# Editing an antibody Fv against a DUF1040 family protein

The target is a DUF1040 family protein from Herbaspirillum sp. SJZ107.

Target sequence: MPTMRDPARIDEVLKLLREVWTLEPDLRLGQLIYNAARISEPGLSDVFSIEDSSLYKGLARYLEQIQVDRSLKPTNE

Starting Fv, numbered sequentially along each chain: VH: EVQLVESGGGLVQPGGSLRLSCAASGFTLSSYAMHWVRQAPGKGLEWVGALYTDGSTNYNSNLKSRFTISRDTSKNTVYLQMNSLRAEDTAVYYCARERIKGGAFLLDYWGQGTLVTVSS VL: DIQMTQSPSSLSASVGDRVTITCRASESINGFLSWYQQKPGKAPKLLIYNAKSLQSGVPSRFSGSGSGTDFTLTISSLQPEDFATYYCKQDKSYPWTFGQGTKVEIK

This is the structural model for those sequences.
Amino acid sequence: MPTMRDPARIDEVLKLLREVWTLEPDLRLGQLIYNAARISEPGLSDVFSIEDSSLYKGLARYLEQIQVDRSLKPTNE
Amino acid sequence: EVQLVESGGGLVQPGGSLRLSCAASGFTLSSYAMHWVRQAPGKGLEWVGALYTDGSTNYNSNLKSRFTISRDTSKNTVYLQMNSLRAEDTAVYYCARERIKGGAFLLDYWGQGTLVTVSS
Amino acid sequence: DIQMTQSPSSLSASVGDRVTITCRASESINGFLSWYQQKPGKAPKLLIYNAKSLQSGVPSRFSGSGSGTDFTLTISSLQPEDFATYYCKQDKSYPWTFGQGTKVEIK
Repeated sequence: MPTMRDPARIDEVLKLLREVWTLEPDLRLGQLIYNAARISEPGLSDVFSIEDSSLYKGLARYLEQIQVDRSLKPTNE
Repeated sequence: EVQLVESGGGLVQPGGSLRLSCAASGFTLSSYAMHWVRQAPGKGLEWVGALYTDGSTNYNSNLKSRFTISRDTSKNTVYLQMNSLRAEDTAVYYCARERIKGGAFLLDYWGQGTLVTVSS
Repeated sequence: DIQMTQSPSSLSASVGDRVTITCRASESINGFLSWYQQKPGKAPKLLIYNAKSLQSGVPSRFSGSGSGTDFTLTISSLQPEDFATYYCKQDKSYPWTFGQGTKVEIK
């Protein structure tokens, strides 16, 4: 039986993941994924069960908050 | 520029209900998770619950059945509906804005609070 | 629920003193800890997030350290405006919980 999940989502998720990680390059990939999962599902105890759509939403919120922080914050010395 | 102003507190009898409001200015409320935190007189801080940007909520389990958080995005306002009030609910109620930095959830702006007194 | 225990409950100090406040979690919270300052009749104000990161606009005399279960807030040289109550908060898992507070008093 073919997968019930749309393969086109792979590129969309990876593109957003790369974008967030590029802005936060000091995070380990596992840490970044865990943080994005926490943002979408704050009570999450296990990342194994997160749906890709939920993770994508977490990444999108993460990106938005990074961009807001950088646009509002003056440069520190 | 960012301001949060709570209102709606006051004296209420046990078993009563009260709705608190938190009016936001200087930012779009629906772009941030919003939290309620309370402080009983002379005591520490207790997290009440949150309303997330997607409209979902999470509550301190001891309060879930009695308290409901909602918002009206057209008024840039978040609400705390409190039912079946008890004496131990007497507190200053703060609303606070969540920011996400490096994966941490932090409360960067707080209102000045509104006092709820539950007494016969 | 994750219990947060602060030490001491209160302390007296003079302007210029180095002040150290500790916070202990009942289980590992990695570095998901923030520190808040509260003056009488006022709302809490964020000082430190992610255990060690200074919030914008907070003086550099404030610093945070620790990971896992043991965390410290340090004020390197106490100023008159620093007399307040300090709270730690964990954001590792819900419900979010605060320490009971540490009151820093003059002298």

All structures and outcomes here are computed predictions about the interface, not measurements.

## The heavy chain and the helix around target Gln65

Step 1, heavy R99F in CDR-H3, is predicted to be advantageous and becomes the current lead. Arginine forms a hydrogen bond with target Gln65 and a salt bridge with Asp69. Phenylalanine gives up both bonds but lies against Gln65, Val68 and Asp69, suggesting that this helical face suits a flat, nonpolar ring. New backbone hydrogen bonds also join heavy Ser31 to target Arg61 and heavy Ile100 to target Gln65.

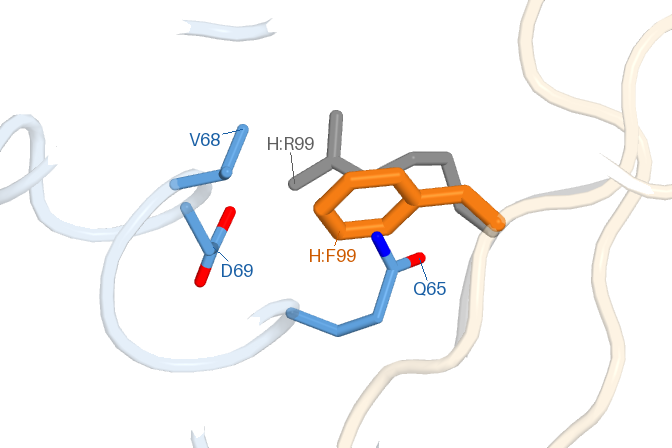
Heavy R99F, with the old side chain in gray, the new one in orange, and target Gln65, Val68 and Asp69 in blue. The close-ups each come from a single predicted structure, whose polar contacts are dashed; the description keeps to bonds found in a majority of the models.

Step 2, the neighboring heavy K101R, is expected to hurt and is dropped. Both side chains rest against target Asp69 and form a salt bridge with it, so the contacts do not explain the preference for lysine.

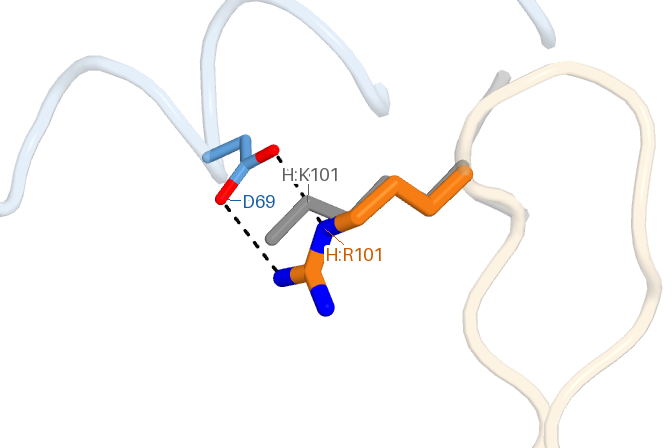
Heavy K101R beside target Asp69.

Step 3 pairs heavy F99I with heavy I100K and is predicted to bind much more weakly, so neither is kept. Heavy Ile99 retains only Asp69 of the ring's target partners, while heavy Lys100 adds target Tyr62 but brings a charge near nonpolar Ile39. The pose shifts, gaining backbone hydrogen bonds to target Tyr34 and Asn35 and losing the one to Arg61. Either edit could be responsible.

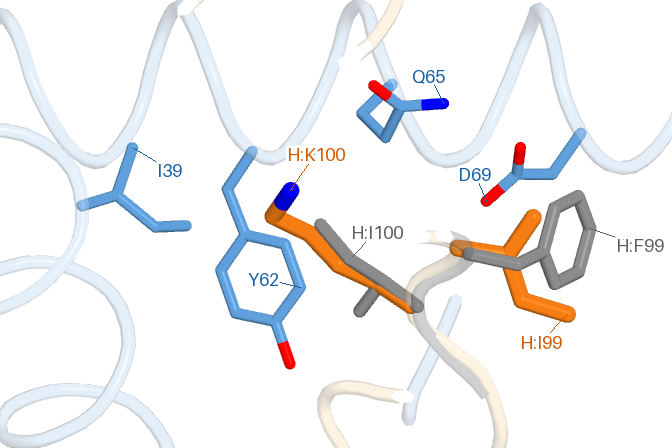
Heavy F99I and I100K near target Ile39, Tyr62, Gln65 and Asp69, with the old binder laid onto the new pose.

Step 4, heavy K101L, is predicted to be very damaging and is discarded. Leucine only grazes target Asp69 and cannot form lysine's salt bridge, which probably helps anchor the loop. Backbone hydrogen bonds from heavy Ile100 and Gly103 to target Gln65 and Tyr62 also disappear.

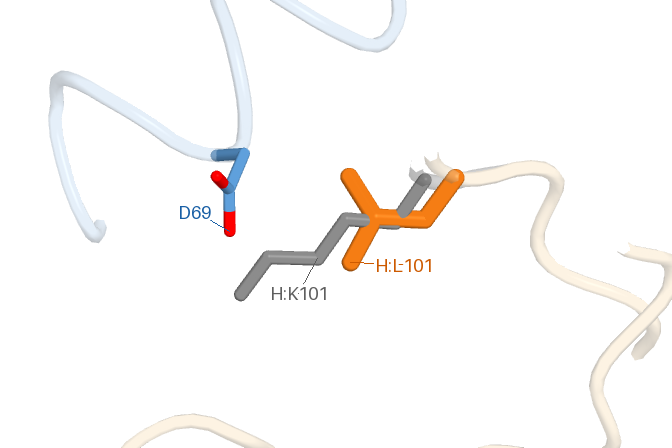
Heavy K101L beside target Asp69.

Step 5, heavy Y32D in CDR-H1, is expected to hurt greatly, so tyrosine stays. Neither residue makes much target contact, but with aspartate the same two backbone bonds vanish and heavy Phe99 leaves target Val68. Tyrosine may act indirectly by supporting CDR-H3.

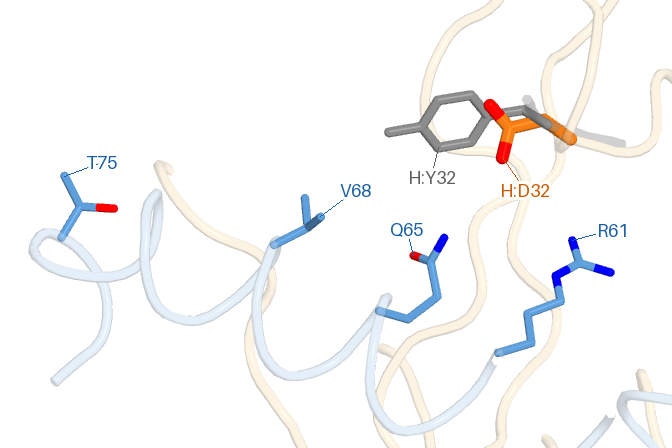
Heavy Y32D with target Arg61, Gln65, Val68 and Thr75.

Step 6, heavy I100T, is predicted to bind more weakly and is set aside. Threonine still meets target Ile39 and Gln65, but the backbone hydrogen bond to Gln65 is lost. A smaller, more polar side chain probably covers Ile39 less well.

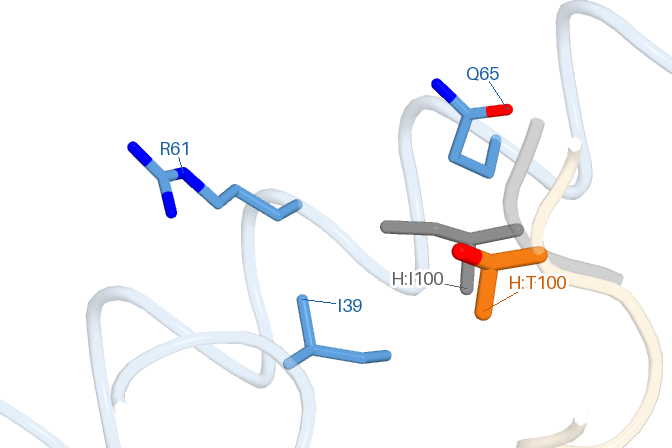
Heavy I100T with target Ile39, Arg61 and Gln65.

## The loop around target Pro42

Step 7, light Y94Q in CDR-L3, is expected to help and joins the current lead. Tyrosine lies against target Pro42 and Gly43, whereas glutamine meets only Pro42. A flexible polar side chain may suit this loop, though the contacts alone do not explain the gain.

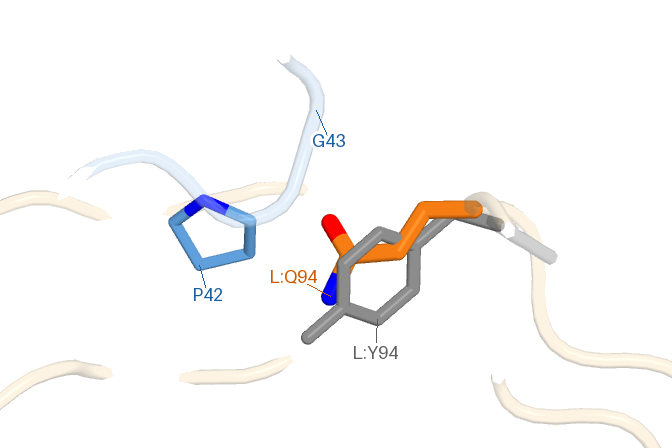
Light Y94Q beside target Pro42 and Gly43.

Step 8 combines heavy Y52Q in CDR-H2 with light S93K and is predicted to bind more tightly, so both are carried forward. Heavy Gln52 keeps tyrosine's contact with target Pro42. Where serine had no steady partner, light Lys93 reaches target Gly43 and hydrogen-bonds to Ser45. Light Gln94 gains a backbone-to-backbone hydrogen bond with target Pro42, while light Asp91 loses its salt bridge to target Arg38. The added loop contacts plausibly outweigh that loss, but neither edit can be credited alone.

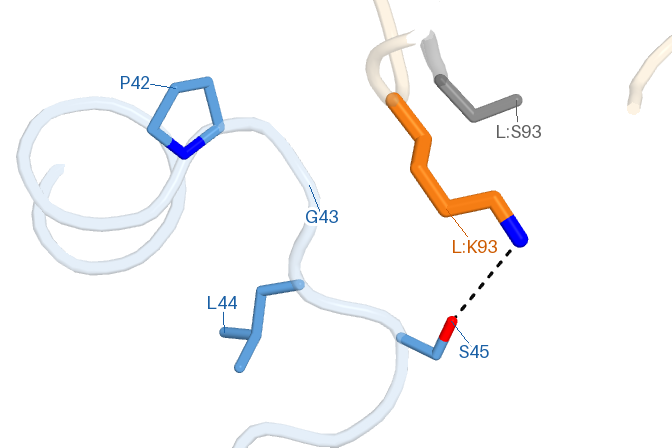
Light S93K with target Pro42, Gly43, Leu44 and Ser45.

## The helical faces around target Arg38 and Val68

Step 9, heavy F99N, is predicted to be very damaging and is not kept. Asparagine only brushes target Gln65 and Asp69 and misses Val68, and heavy Ile100 loses its backbone hydrogen bond. Light Asp91 regains its salt bridge, but this apparently cannot replace the ring's broad contact.

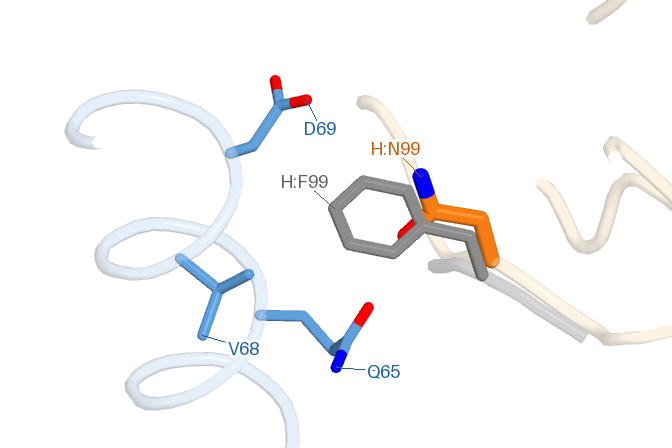
Heavy F99N facing target Gln65, Val68 and Asp69.

Step 10, heavy F105W in CDR-H3, is expected to hurt badly, leaving the current lead unchanged. Both rings sit against target Arg38 and Ile39, but light Lys93 loses contact with target Gly43. The bulkier indole may disturb the neighboring light chain's fit.

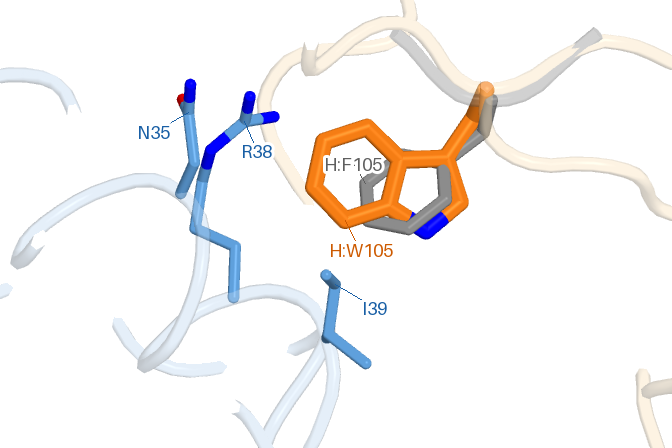
Heavy F105W with target Asn35, Arg38 and Ile39.

Step 11 makes heavy F99I alone; it is predicted to bind far more weakly and is rejected. Of the ring's three target partners, isoleucine just skims Gln65. Heavy Gly103 loses its bond to target Tyr62, and light Lys93 leaves target Gly43, although light Asp91 recovers its salt bridge. Hydrophobicity without the ring's shape and reach seems insufficient.

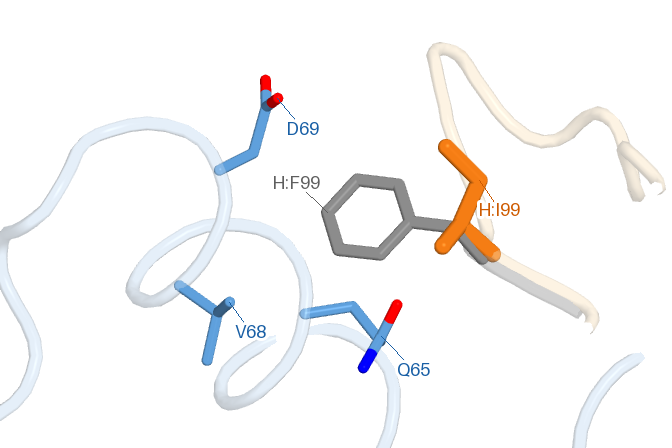
Heavy F99I facing target Gln65, Val68 and Asp69.

Step 12, light F32P in CDR-L1, is predicted to be highly damaging and is dropped. Phenylalanine spans target Tyr34 and Arg38, while proline reaches only Arg38 and may also strain the loop. The salt bridge between heavy Asp54 and target Lys57 is lost as well.

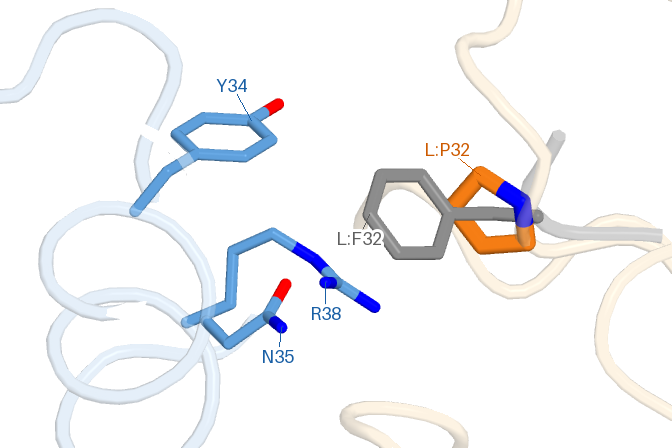
Light F32P with target Tyr34, Asn35 and Arg38.

In step 13, heavy S31M and heavy F99W together are expected to hurt, and neither is retained. Heavy Met31 keeps the hydrogen bond to target Arg61, consistent with its being a backbone contact. Heavy Trp99 covers target Val68 and Asp69 but not Gln65, and heavy Lys101 no longer packs against Asp69. The larger ring may fit poorly, though its effect is not isolated.

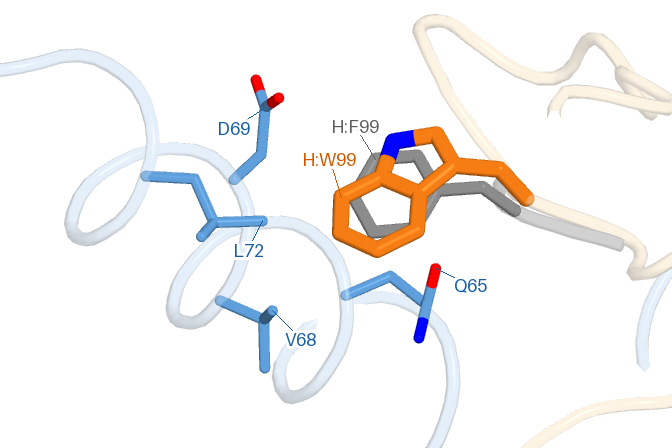
Heavy F99W with target Gln65, Val68, Asp69 and Leu72.

Step 14, heavy Y32R, is predicted to bind much more weakly and is discarded. Arginine, like tyrosine, hardly reaches the target, yet heavy Ser31, Asp54 and Phe99 lose their respective interactions with target Arg61, Lys57 and Val68. The return of the light Asp91 salt bridge does not compensate. As in step 5, tyrosine appears to support its neighbors.

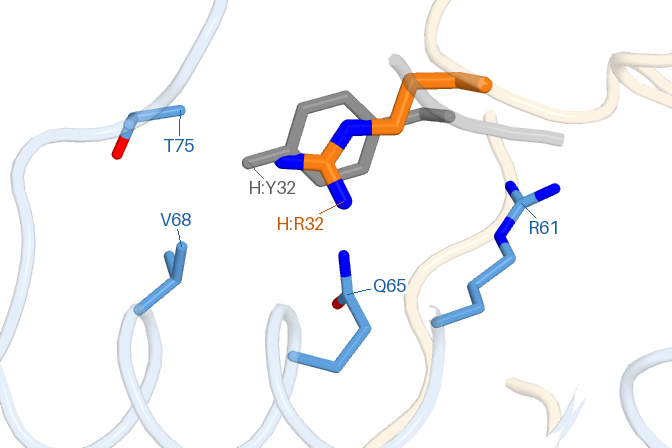
Heavy Y32R with target Arg61, Gln65, Val68 and Thr75.

Step 15, heavy N58R in CDR-H2 with heavy F99W, is predicted to be very damaging, so the current lead stands. Either residue at heavy position 58 only grazes target Pro42 and Gly43. Tryptophan extends to target Leu72 and light Asp91 regains its salt bridge, but the ring again leaves target Gln65 and heavy Lys101 loses its packing against Asp69. The repeated pattern casts suspicion on tryptophan without proving it responsible.

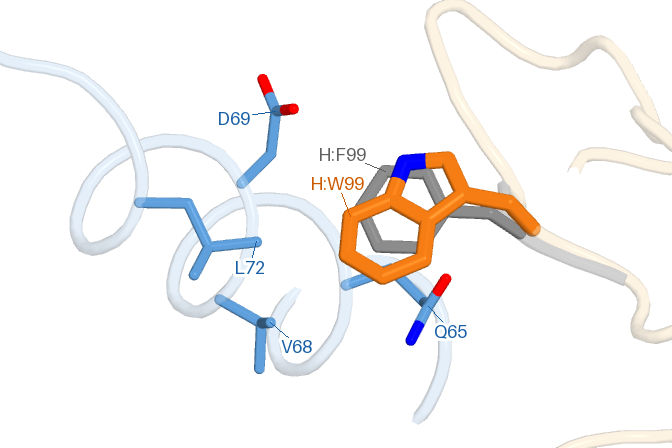
Heavy F99W beside target Gln65, Val68, Asp69 and Leu72.

Step 16, heavy F105I, is expected to hurt and is set aside. Isoleucine retains target Arg38 and Ile39, but light Trp96 replaces heavy Gln52 against target Pro42, and light Lys93 leaves target Gly43. Since both a larger and a smaller residue unsettle these loop contacts, size and shape probably matter here.

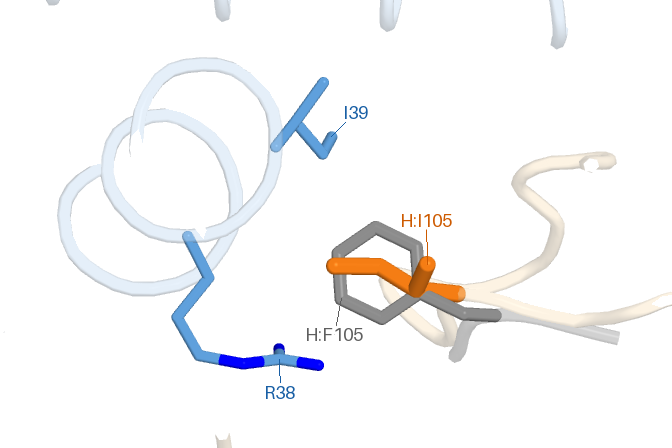
Heavy F105I with target Arg38 and Ile39.

Step 17, heavy I100L, is predicted to bind more weakly, so isoleucine stays. Leucine preserves the contacts with target Ile39 and Gln65, including the backbone hydrogen bond, and even adds Tyr62. Nothing in these contacts accounts for the decline.

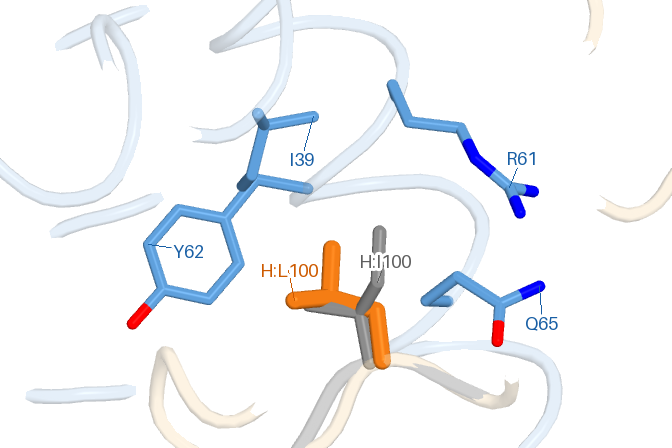
Heavy I100L with target Ile39, Arg61, Tyr62 and Gln65.

Step 18, light F32R, is predicted to be strongly damaging and is rejected. Arginine keeps target Tyr34 and hydrogen-bonds to Asn35, but puts a positive charge beside Arg38, where the ring had packed. Repulsion is a likely cause. Light Lys92 also loses its backbone bond to target Arg38, light Lys93 its contact with target Gly43, and heavy Asp54 its salt bridge.

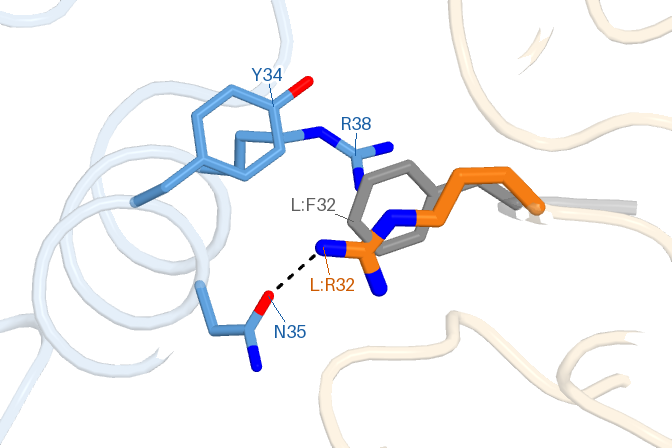
Light F32R with target Tyr34, Asn35 and Arg38.

## The whole interface

The best design is the lead from step 8, carrying heavy Y52Q and R99F with light S93K and Y94Q. It is predicted to bind far more tightly than the starting Fv, and its interface is modelled with confidence.

Final Fv: VH: EVQLVESGGGLVQPGGSLRLSCAASGFTLSSYAMHWVRQAPGKGLEWVGALQTDGSTNYNSNLKSRFTISRDTSKNTVYLQMNSLRAEDTAVYYCAREFIKGGAFLLDYWGQGTLVTVSS VL: DIQMTQSPSSLSASVGDRVTITCRASESINGFLSWYQQKPGKAPKLLIYNAKSLQSGVPSRFSGSGSGTDFTLTISSLQPEDFATYYCKQDKKQPWTFGQGTKVEIK

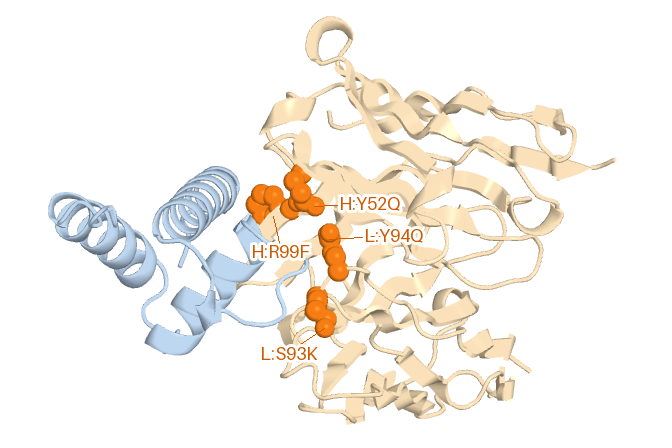
The final complex, with the target in pale blue, the binder in pale orange, and side chains that differ from the start as orange spheres.

Along the target helix bearing Gln65, Val68 and Asp69, the predictions favor phenylalanine at heavy 99, isoleucine at heavy 100 and a salt-bridging lysine at heavy 101, with heavy Tyr32 as a likely support. Around target Tyr34, Arg38 and Ile39, they favor phenylalanine at both heavy 105 and light 32. At the target loop from Pro42 to Ser45, they favor long polar side chains: light Gln94, and light Lys93 together with heavy Gln52.

They disfavor resizing the interface phenylalanines, placing positive charge at light 32 beside target Arg38, and replacing heavy Tyr32 with a charged residue. Even conservative edits at heavy 100 and 101 are expected to hurt, suggesting that this target demands a close match in shape as well as chemistry.